A methionine on a helix of the Stage 0 sporulation protein A homolog from Bacillota marks the site examined here, a nonpolar patch bordered by charged side chains. A 67-residue minibinder meets this target with two helices. All structures and effects described are predictions, and none rests on a binding measurement.

Target sequence: MIIVLDDHPIAREGLEAIIKMYKPQEDIVQAGTVEEAISIMETKKPDMVFVDINLGKESGFDFLEWLHSKKSEVKVLMITSSSSESDFLHARALGVDAYLLKDAFIDDIVYSLKVIERGGKFYSSDLVDQMGQLSEEEKLLETLTKRELEVLFFLNQGYSNAKIGEALFVSEGTVKKHISNLLGKLGLENRMEAGLFSSRNSEKLELMIQFGEETIREFSS

Starting binder: SYMKRRYVNYLMELFEIFEGAHGATPSEKREMLKALIRVLQMYIKEDPDPDLEPFLEYLKELKEMYN

Modelled complex:
Amino acid sequence: MIIVLDDHPIAREGLEAIIKMYKPQEDIVQAGTVEEAISIMETKKPDMVFVDINLGKESGFDFLEWLHSKKSEVKVLMITSSSSESDFLHARALGVDAYLLKDAFIDDIVYSLKVIERGGKFYSSDLVDQMGQLSEEEKLLETLTKRELEVLFFLNQGYSNAKIGEALFVSEGTVKKHISNLLGKLGLENRMEAGLFSSRNSEKLELMIQFGEETIREFSS
Amino acid sequence: SYMKRRYVNYLMELFEIFEGAHGATPSEKREMLKALIRVLQMYIKEDPDPDLEPFLEYLKELKEMYN
Repeated sequence: MIIVLDDHPIAREGLEAIIKMYKPQEDIVQAGTVEEAISIMETKKPDMVFVDINLGKESGFDFLEWLHSKKSEVKVLMITSSSSESDFLHARALGVDAYLLKDAFIDDIVYSLKVIERGGKFYSSDLVDQMGQLSEEEKLLETLTKRELEVLFFLNQGYSNAKIGEALFVSEGTVKKHISNLLGKLGLENRMEAGLFSSRNSEKLELMIQFGEETIREFSS
Repeated sequence: SYMKRRYVNYLMELFEIFEGAHGATPSEKREMLKALIRVLQMYIKEDPDPDLEPFLEYLKELKEMYN
């Protein structure tokens, strides 16, 4: 069975109709709120959920974060009016199986269902083209440890190694080791280049850190 | 209105998928038509259009053929 989570009744009916054209016998349950979707997840075993990012007073990310916290293996298709890079990266970091714009063609929505049933992932080609392939720099960020990401963030903030050590509760020597390691991974020569790299990638870096650490919010200035 | 044209185009695309579903069973076609009828009823409720009422009646009649 499939959950459709959207706060607009017309949108829920439209998505159900698309699903029924491909899977006429599929059992579909609509939810208008995150609480309703959670209740269905706790009482039933859906194979797939369709989730809108913008749920009025709520966010579809509230539901996705709940799924992630429960280590749910349910397939997630996110359909949204947002073309924001940060929303896309957020959804990808949460492991969504598909990400589509609401103005996507019906054929793209149906194709995404077929791909996901085969264990694949589907992101709208228009979104991929608009954002481009992951830049070389973005791919390099994915090789960093959580501590290396945090150190790289503070380098953009102009923190000394001592101040970074204070913020992360590690010695200055440990900070120097993290800097040396991240320079090697990023292919950079020095601290100034790391600061520039961090600045060019600040949105993605902040997003990657935000999902990993609540304590970082307490130390940002 | 602009929203209405988008709804009508969307509905026509869904109906074309239904018409092309040559391998679907009568039960499957009935479920597809139920979904189309619900979407069309929602569109008419939001923005009444006398041109859509004959199409709604046609879909209802067509659905009865698969009972």

## Variant 1: E31Q

Predicted affinity drops sharply with E31Q. In the starting design, E31 on binder helix 2 forms a salt bridge with target K20 and rests against P24. Glutamine has a similar size but no charge, and the variant has no reliable bound arrangement, which suggests that the charge pair helps locate the helix.

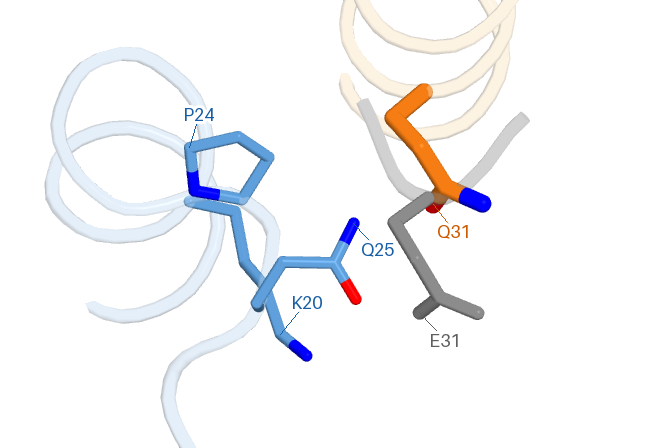
E31Q near target K20, P24 and Q25, with the old side chain gray, the new one orange and target residues blue. Throughout, dashed lines are the polar contacts of just the one model drawn; the text goes by what most predictions agree on, which may be fewer bonds.

## Variant 2: M42A+Y43I

For M42A+Y43I, modelled binding is far stronger than that of the starting design. Both original helix 2 residues lie against target I10. The small A42 keeps that contact and adds target E13, while I43 only grazes I10. On helix 1, binder Y7 gains target A11, and binder Y10 gains hydrogen bonds to the target backbone at K102 and A104.

Less bulk around target I10 may let both helices settle better, although neither swap can be credited alone. Both are carried forward.

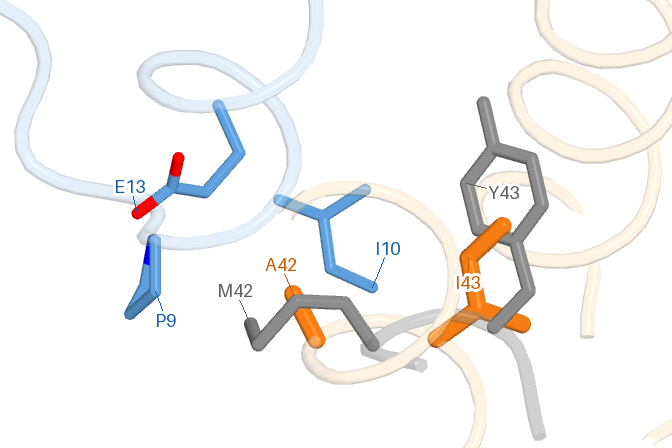
M42A+Y43I beside target P9, I10 and E13.

## Variant 3: E13Y+A35T

Variant E13Y+A35T is predicted to be a severely compromised binder relative to the best design so far. Binder E13, on helix 1, contacts target I106, and A35, on helix 2, sits against target A17 and K20. After the swaps, the binder cannot be placed with confidence. A branched threonine may crowd the target helix, but the tyrosine could also be responsible.

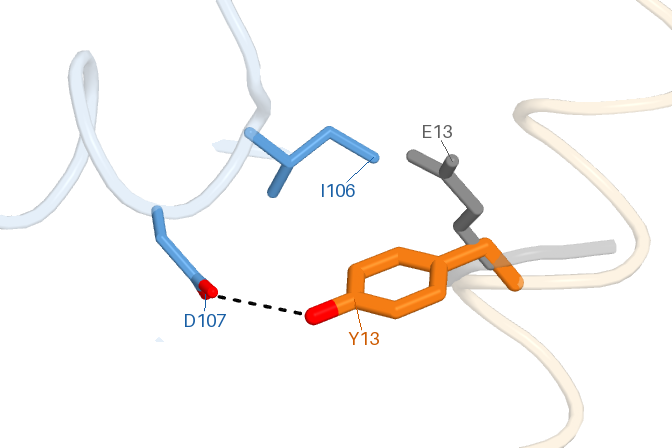
The E13Y swap with target I106 and D107.

## Variant 4: I43R

The I43R variant is expected to bind the target far worse. Arginine, like isoleucine, only brushes target I10, and binder E46 loses its contact with that residue. A long charged side chain may be poorly suited to this nonpolar spot, though the contacts do not explain so large a loss.

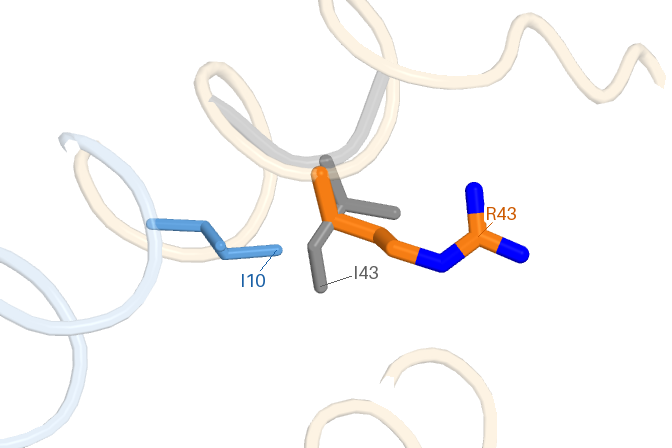
I43R next to target I10.

## Variant 5: E13I

The modelled interface after E13I is plausibly less stable than that of the best design so far. Both side chains lie against target I106, so making this binder position hydrophobic brings no new partner. The contacts leave the preference for glutamate unexplained.

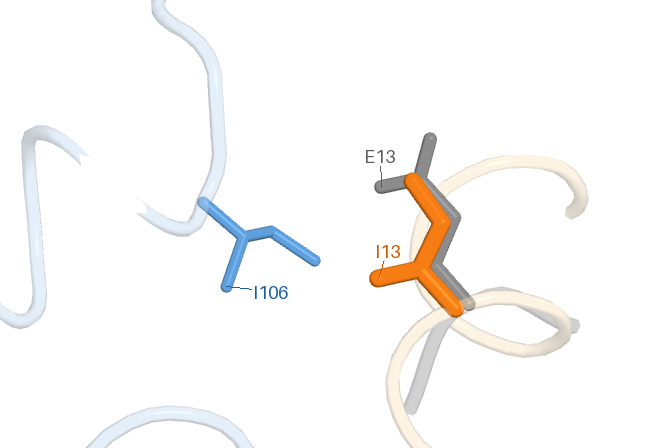
E13I alongside target I106.

## Variant 6: Y10Q

In predicted binding, Y10Q outperforms the best design so far. Y10 on binder helix 1 contacts target I18 and I106 and hydrogen-bonds to the backbone of K102 and A104. Q10 only skims target G14, I18 and I106, and binder A42 loses its contact with target E13.

Thinner contacts do not account for a gain, although the ring may have carried a cost in crowding or in burying its hydroxyl. Y10Q is carried forward with M42A+Y43I.

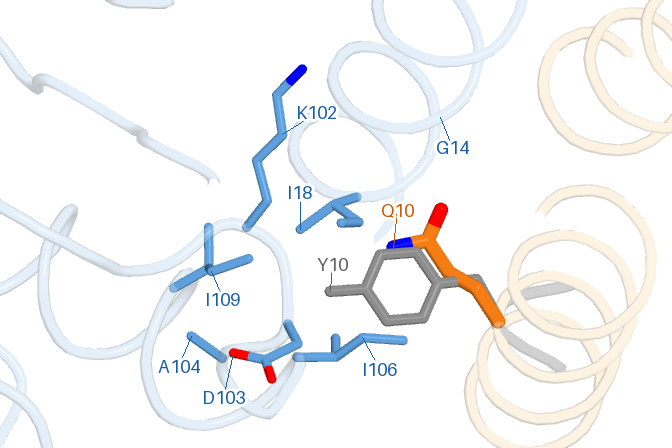
Y10Q among target G14, I18, K102, A104 and I106.

## Variant 7: Y2E

Predicted affinity stays about level with Y2E. Neither residue makes a lasting target contact from this position at the start of helix 1, which probably explains why replacing a ring with an acid matters so little. The swap is not retained.

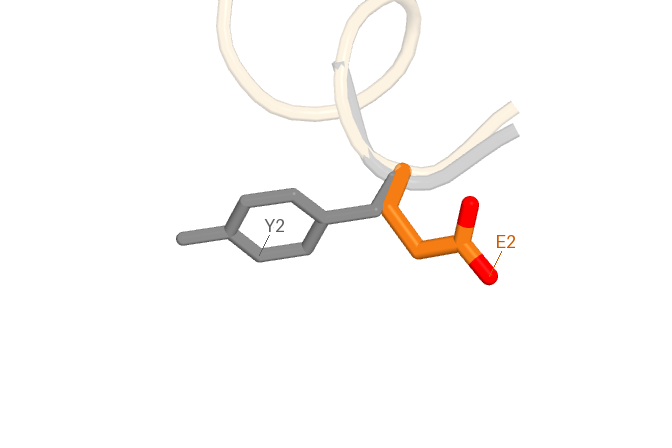
Y2E, with no target residue near enough to be drawn.

## Variant 8: I17M+R38Q

For I17M+R38Q, computed binding is far weaker than that of the best design so far. Binder I17, on helix 1, touches target M21, while R38, on helix 2, lies along target E13 and forms a salt bridge with it. No dependable complex emerges for the variant. Glutamine cannot supply the charge, and methionine is more flexible than isoleucine, so either swap could contribute.

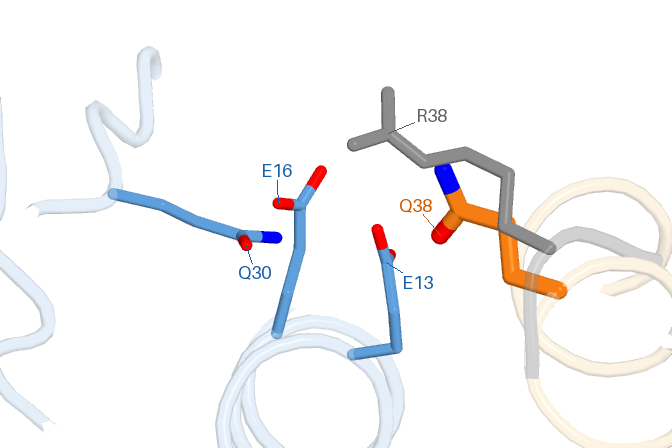
R38Q, overlaid on the earlier design's pose, near target E13, E16 and Q30.

## Variant 9: A35M

Variant A35M behaves in the prediction as a much poorer binder. Binder A35 fits against target A17 and K20, and with methionine there the binding arrangement becomes uncertain. The helices probably approach too closely for a larger side chain, a reading that also fits the earlier variant containing A35T.

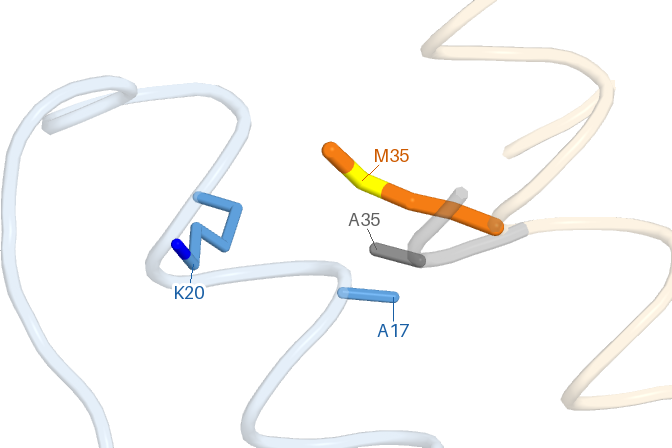
A35M facing target A17 and K20.

## Variant 10: E31W

The E31W variant is predicted to bind far worse. Tryptophan removes the acid that pairs with target K20 and introduces a large ring where glutamate meets target P24, leaving no trustworthy placement. Since the much smaller glutamine also fares badly, lost charge is the simplest shared explanation.

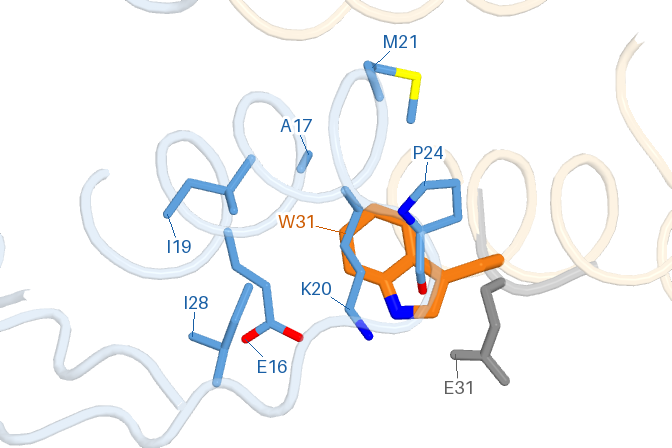
E31W, overlaid on the earlier design's pose, with target residues including A17, K20, M21 and P24.

## Variant 11: I43L

After I43L, the computed interface is plausibly as stable as before. Leucine makes fuller contact with target I10 than isoleucine does, but binder E46 no longer reaches that residue. The two changes may offset each other, and the binder keeps I43.

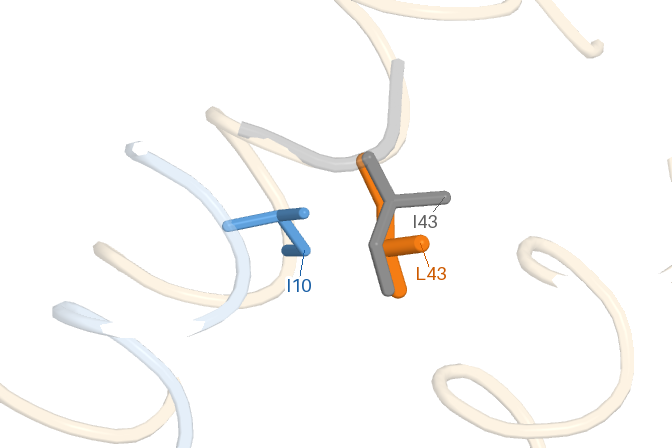
I43L beside target I10.

## Variant 12: M32L

The M32L variant falls far short of the best design so far in predicted binding. M32 on binder helix 2 spans target M21 and P24, whereas the leucine variant has no well-defined position on the target. Both residues are nonpolar, so shape is the likely issue: the slender, flexible methionine may fit where a branched side chain cannot.

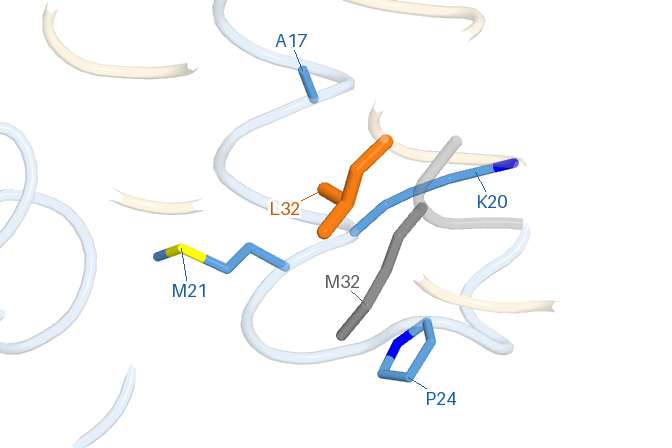
M32L near target A17, K20, M21 and P24.

## Variant 13: E13A+S27E

Predicted affinity goes down with E13A+S27E. Alanine at binder position 13 retains little of the contact with target I106. On helix 2, S27 donates or accepts a hydrogen bond with target Q25, which the longer E27 hardly touches. Two separate contacts thus fade together, and their shares of the loss cannot be separated.

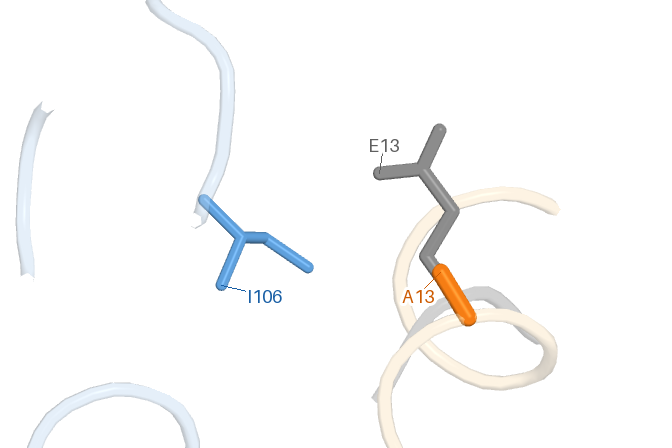
The E13A swap next to target I106.

## Variant 14: Y7L+L14V

With Y7L+L14V, expected binding is much weaker than that of the best design so far. On helix 1, Y7 leans on target I10, and L14 reaches target A17, I18 and I106. The variant yields no convincing bound structure. Smaller side chains may leave this nonpolar surface poorly covered, though neither swap is tested alone.

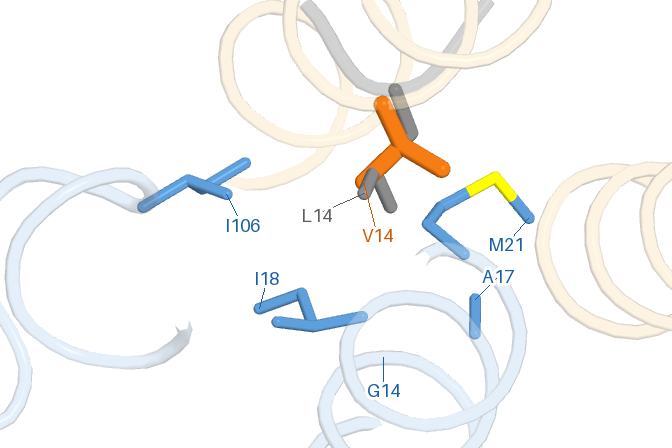
The L14V swap among target G14, A17, I18, M21 and I106.

## Variant 15: I43V

Variant I43V is modelled as roughly equivalent in binding to the best design so far. Valine sits more fully against target I10, while binder E46 loses that contact. Binder R6, Q10 and L14 gain contacts with target K102, I18 and M21, respectively, without a net benefit. Position 43 appears to accept several aliphatic residues, and isoleucine stays.

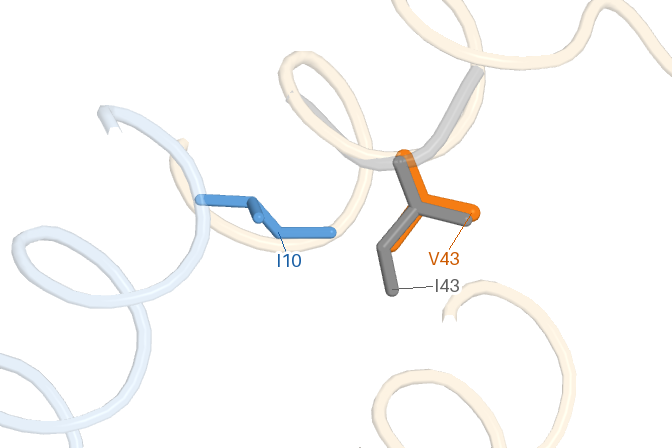
I43V alongside target I10.

## Variant 16: Q10S+E13R

The Q10S+E13R variant is computed to bind far worse. Of the light contacts that binder Q10 makes with target G14, I18 and I106, serine keeps only the last. Binder R13 still meets target I106 and adds a salt bridge with D107. The new charge pair does not rescue the combination, and the contacts give no clear reason for the size of the decline.

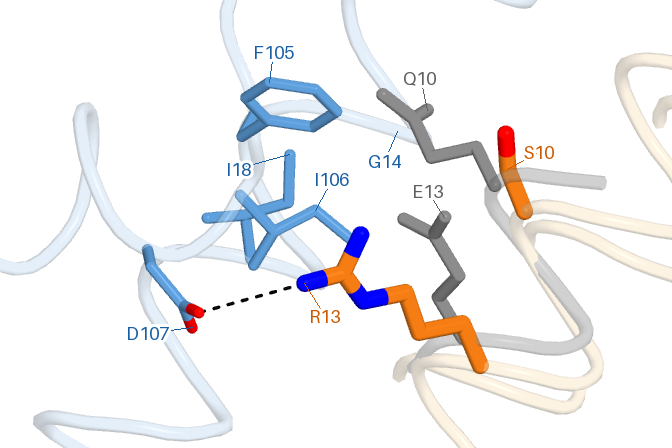
Q10S+E13R with target G14, I18, F105, I106 and D107.

## Variant 17: Q10R+E46D

The predicted interface after Q10R+E46D is plausibly less stable. Binder R10 contacts target I106 and hydrogen-bonds to the backbone of K102 and A104, much as tyrosine does at this position. On helix 2, the shorter D46 keeps the contact with target I10. Those backbone bonds again accompany a poorer result than glutamine gives, although E46D may share or bear the cost.

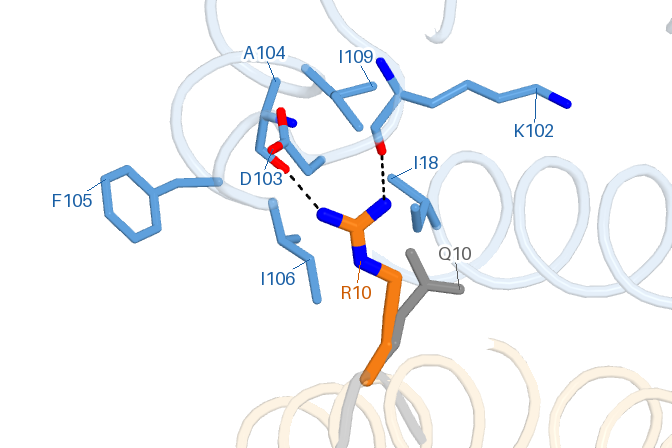
The Q10R swap near target I18, K102, A104 and I106.

## Variant 18: V39F

In modelled binding, V39F outperforms the best design so far. V39 on binder helix 2 touches only target E13, whereas phenylalanine extends across E13, G14 and A17. Binder A42 also regains its contact with target E13. Glycine and alanine leave a shallow hollow on the target helix, which a flat ring plausibly fills better than valine. The swap is kept.

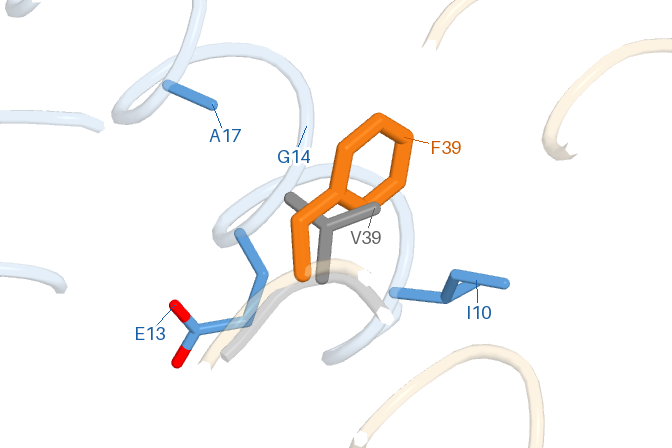
V39F with target I10, E13, G14 and A17.

## The resulting design

The best design overall carries Y10Q+V39F+M42A+Y43I. It is predicted to bind far better than the start, and its interface is modelled with confidence.

Final sequence: SYMKRRYVNQLMELFEIFEGAHGATPSEKREMLKALIRFLQAIIKEDPDPDLEPFLEYLKELKEMYN

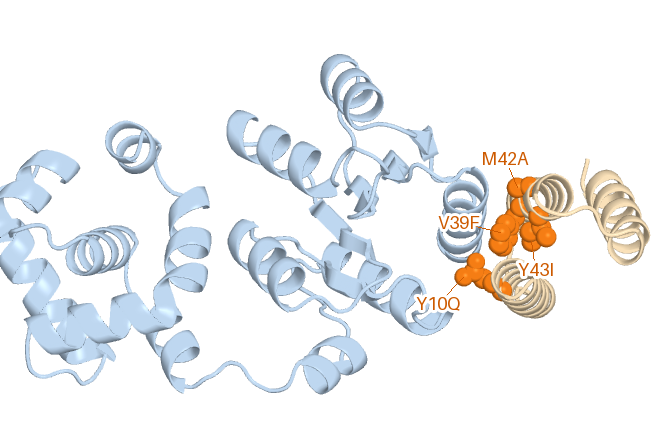
The whole final complex, with the target pale blue, the binder pale orange and side chains that differ from the start as orange spheres.

## What this target wants from a binder

The predictions favor close nonpolar coverage of the target helix from I10 to M21, with side chains sized to the available room. On binder helix 2, that means methionine at 32, alanine at 35 and phenylalanine at 39, over target G14. Near target I10, alanine at 42 works together with isoleucine, leucine or valine at 43. On helix 1, Y7, L14 and I17 complete the coverage, although the evidence for them comes from paired swaps.

Around this patch, the predictions favor an acid at binder position 31, opposite target K20. Binder R38, facing target E13 and E16, and binder S27, facing target Q25, also seem worth keeping, with less direct support. Beside target I106, the preferred binder residues are glutamine at 10 and glutamate at 13.

The changes to avoid, on these predictions, are removing the charge at binder position 31, enlarging 35, and placing leucine at 32, isoleucine at 13 or arginine at 43. Extra hydrogen bonds or salt bridges to the target stretch from K102 to D107 do not in themselves signal stronger predicted binding.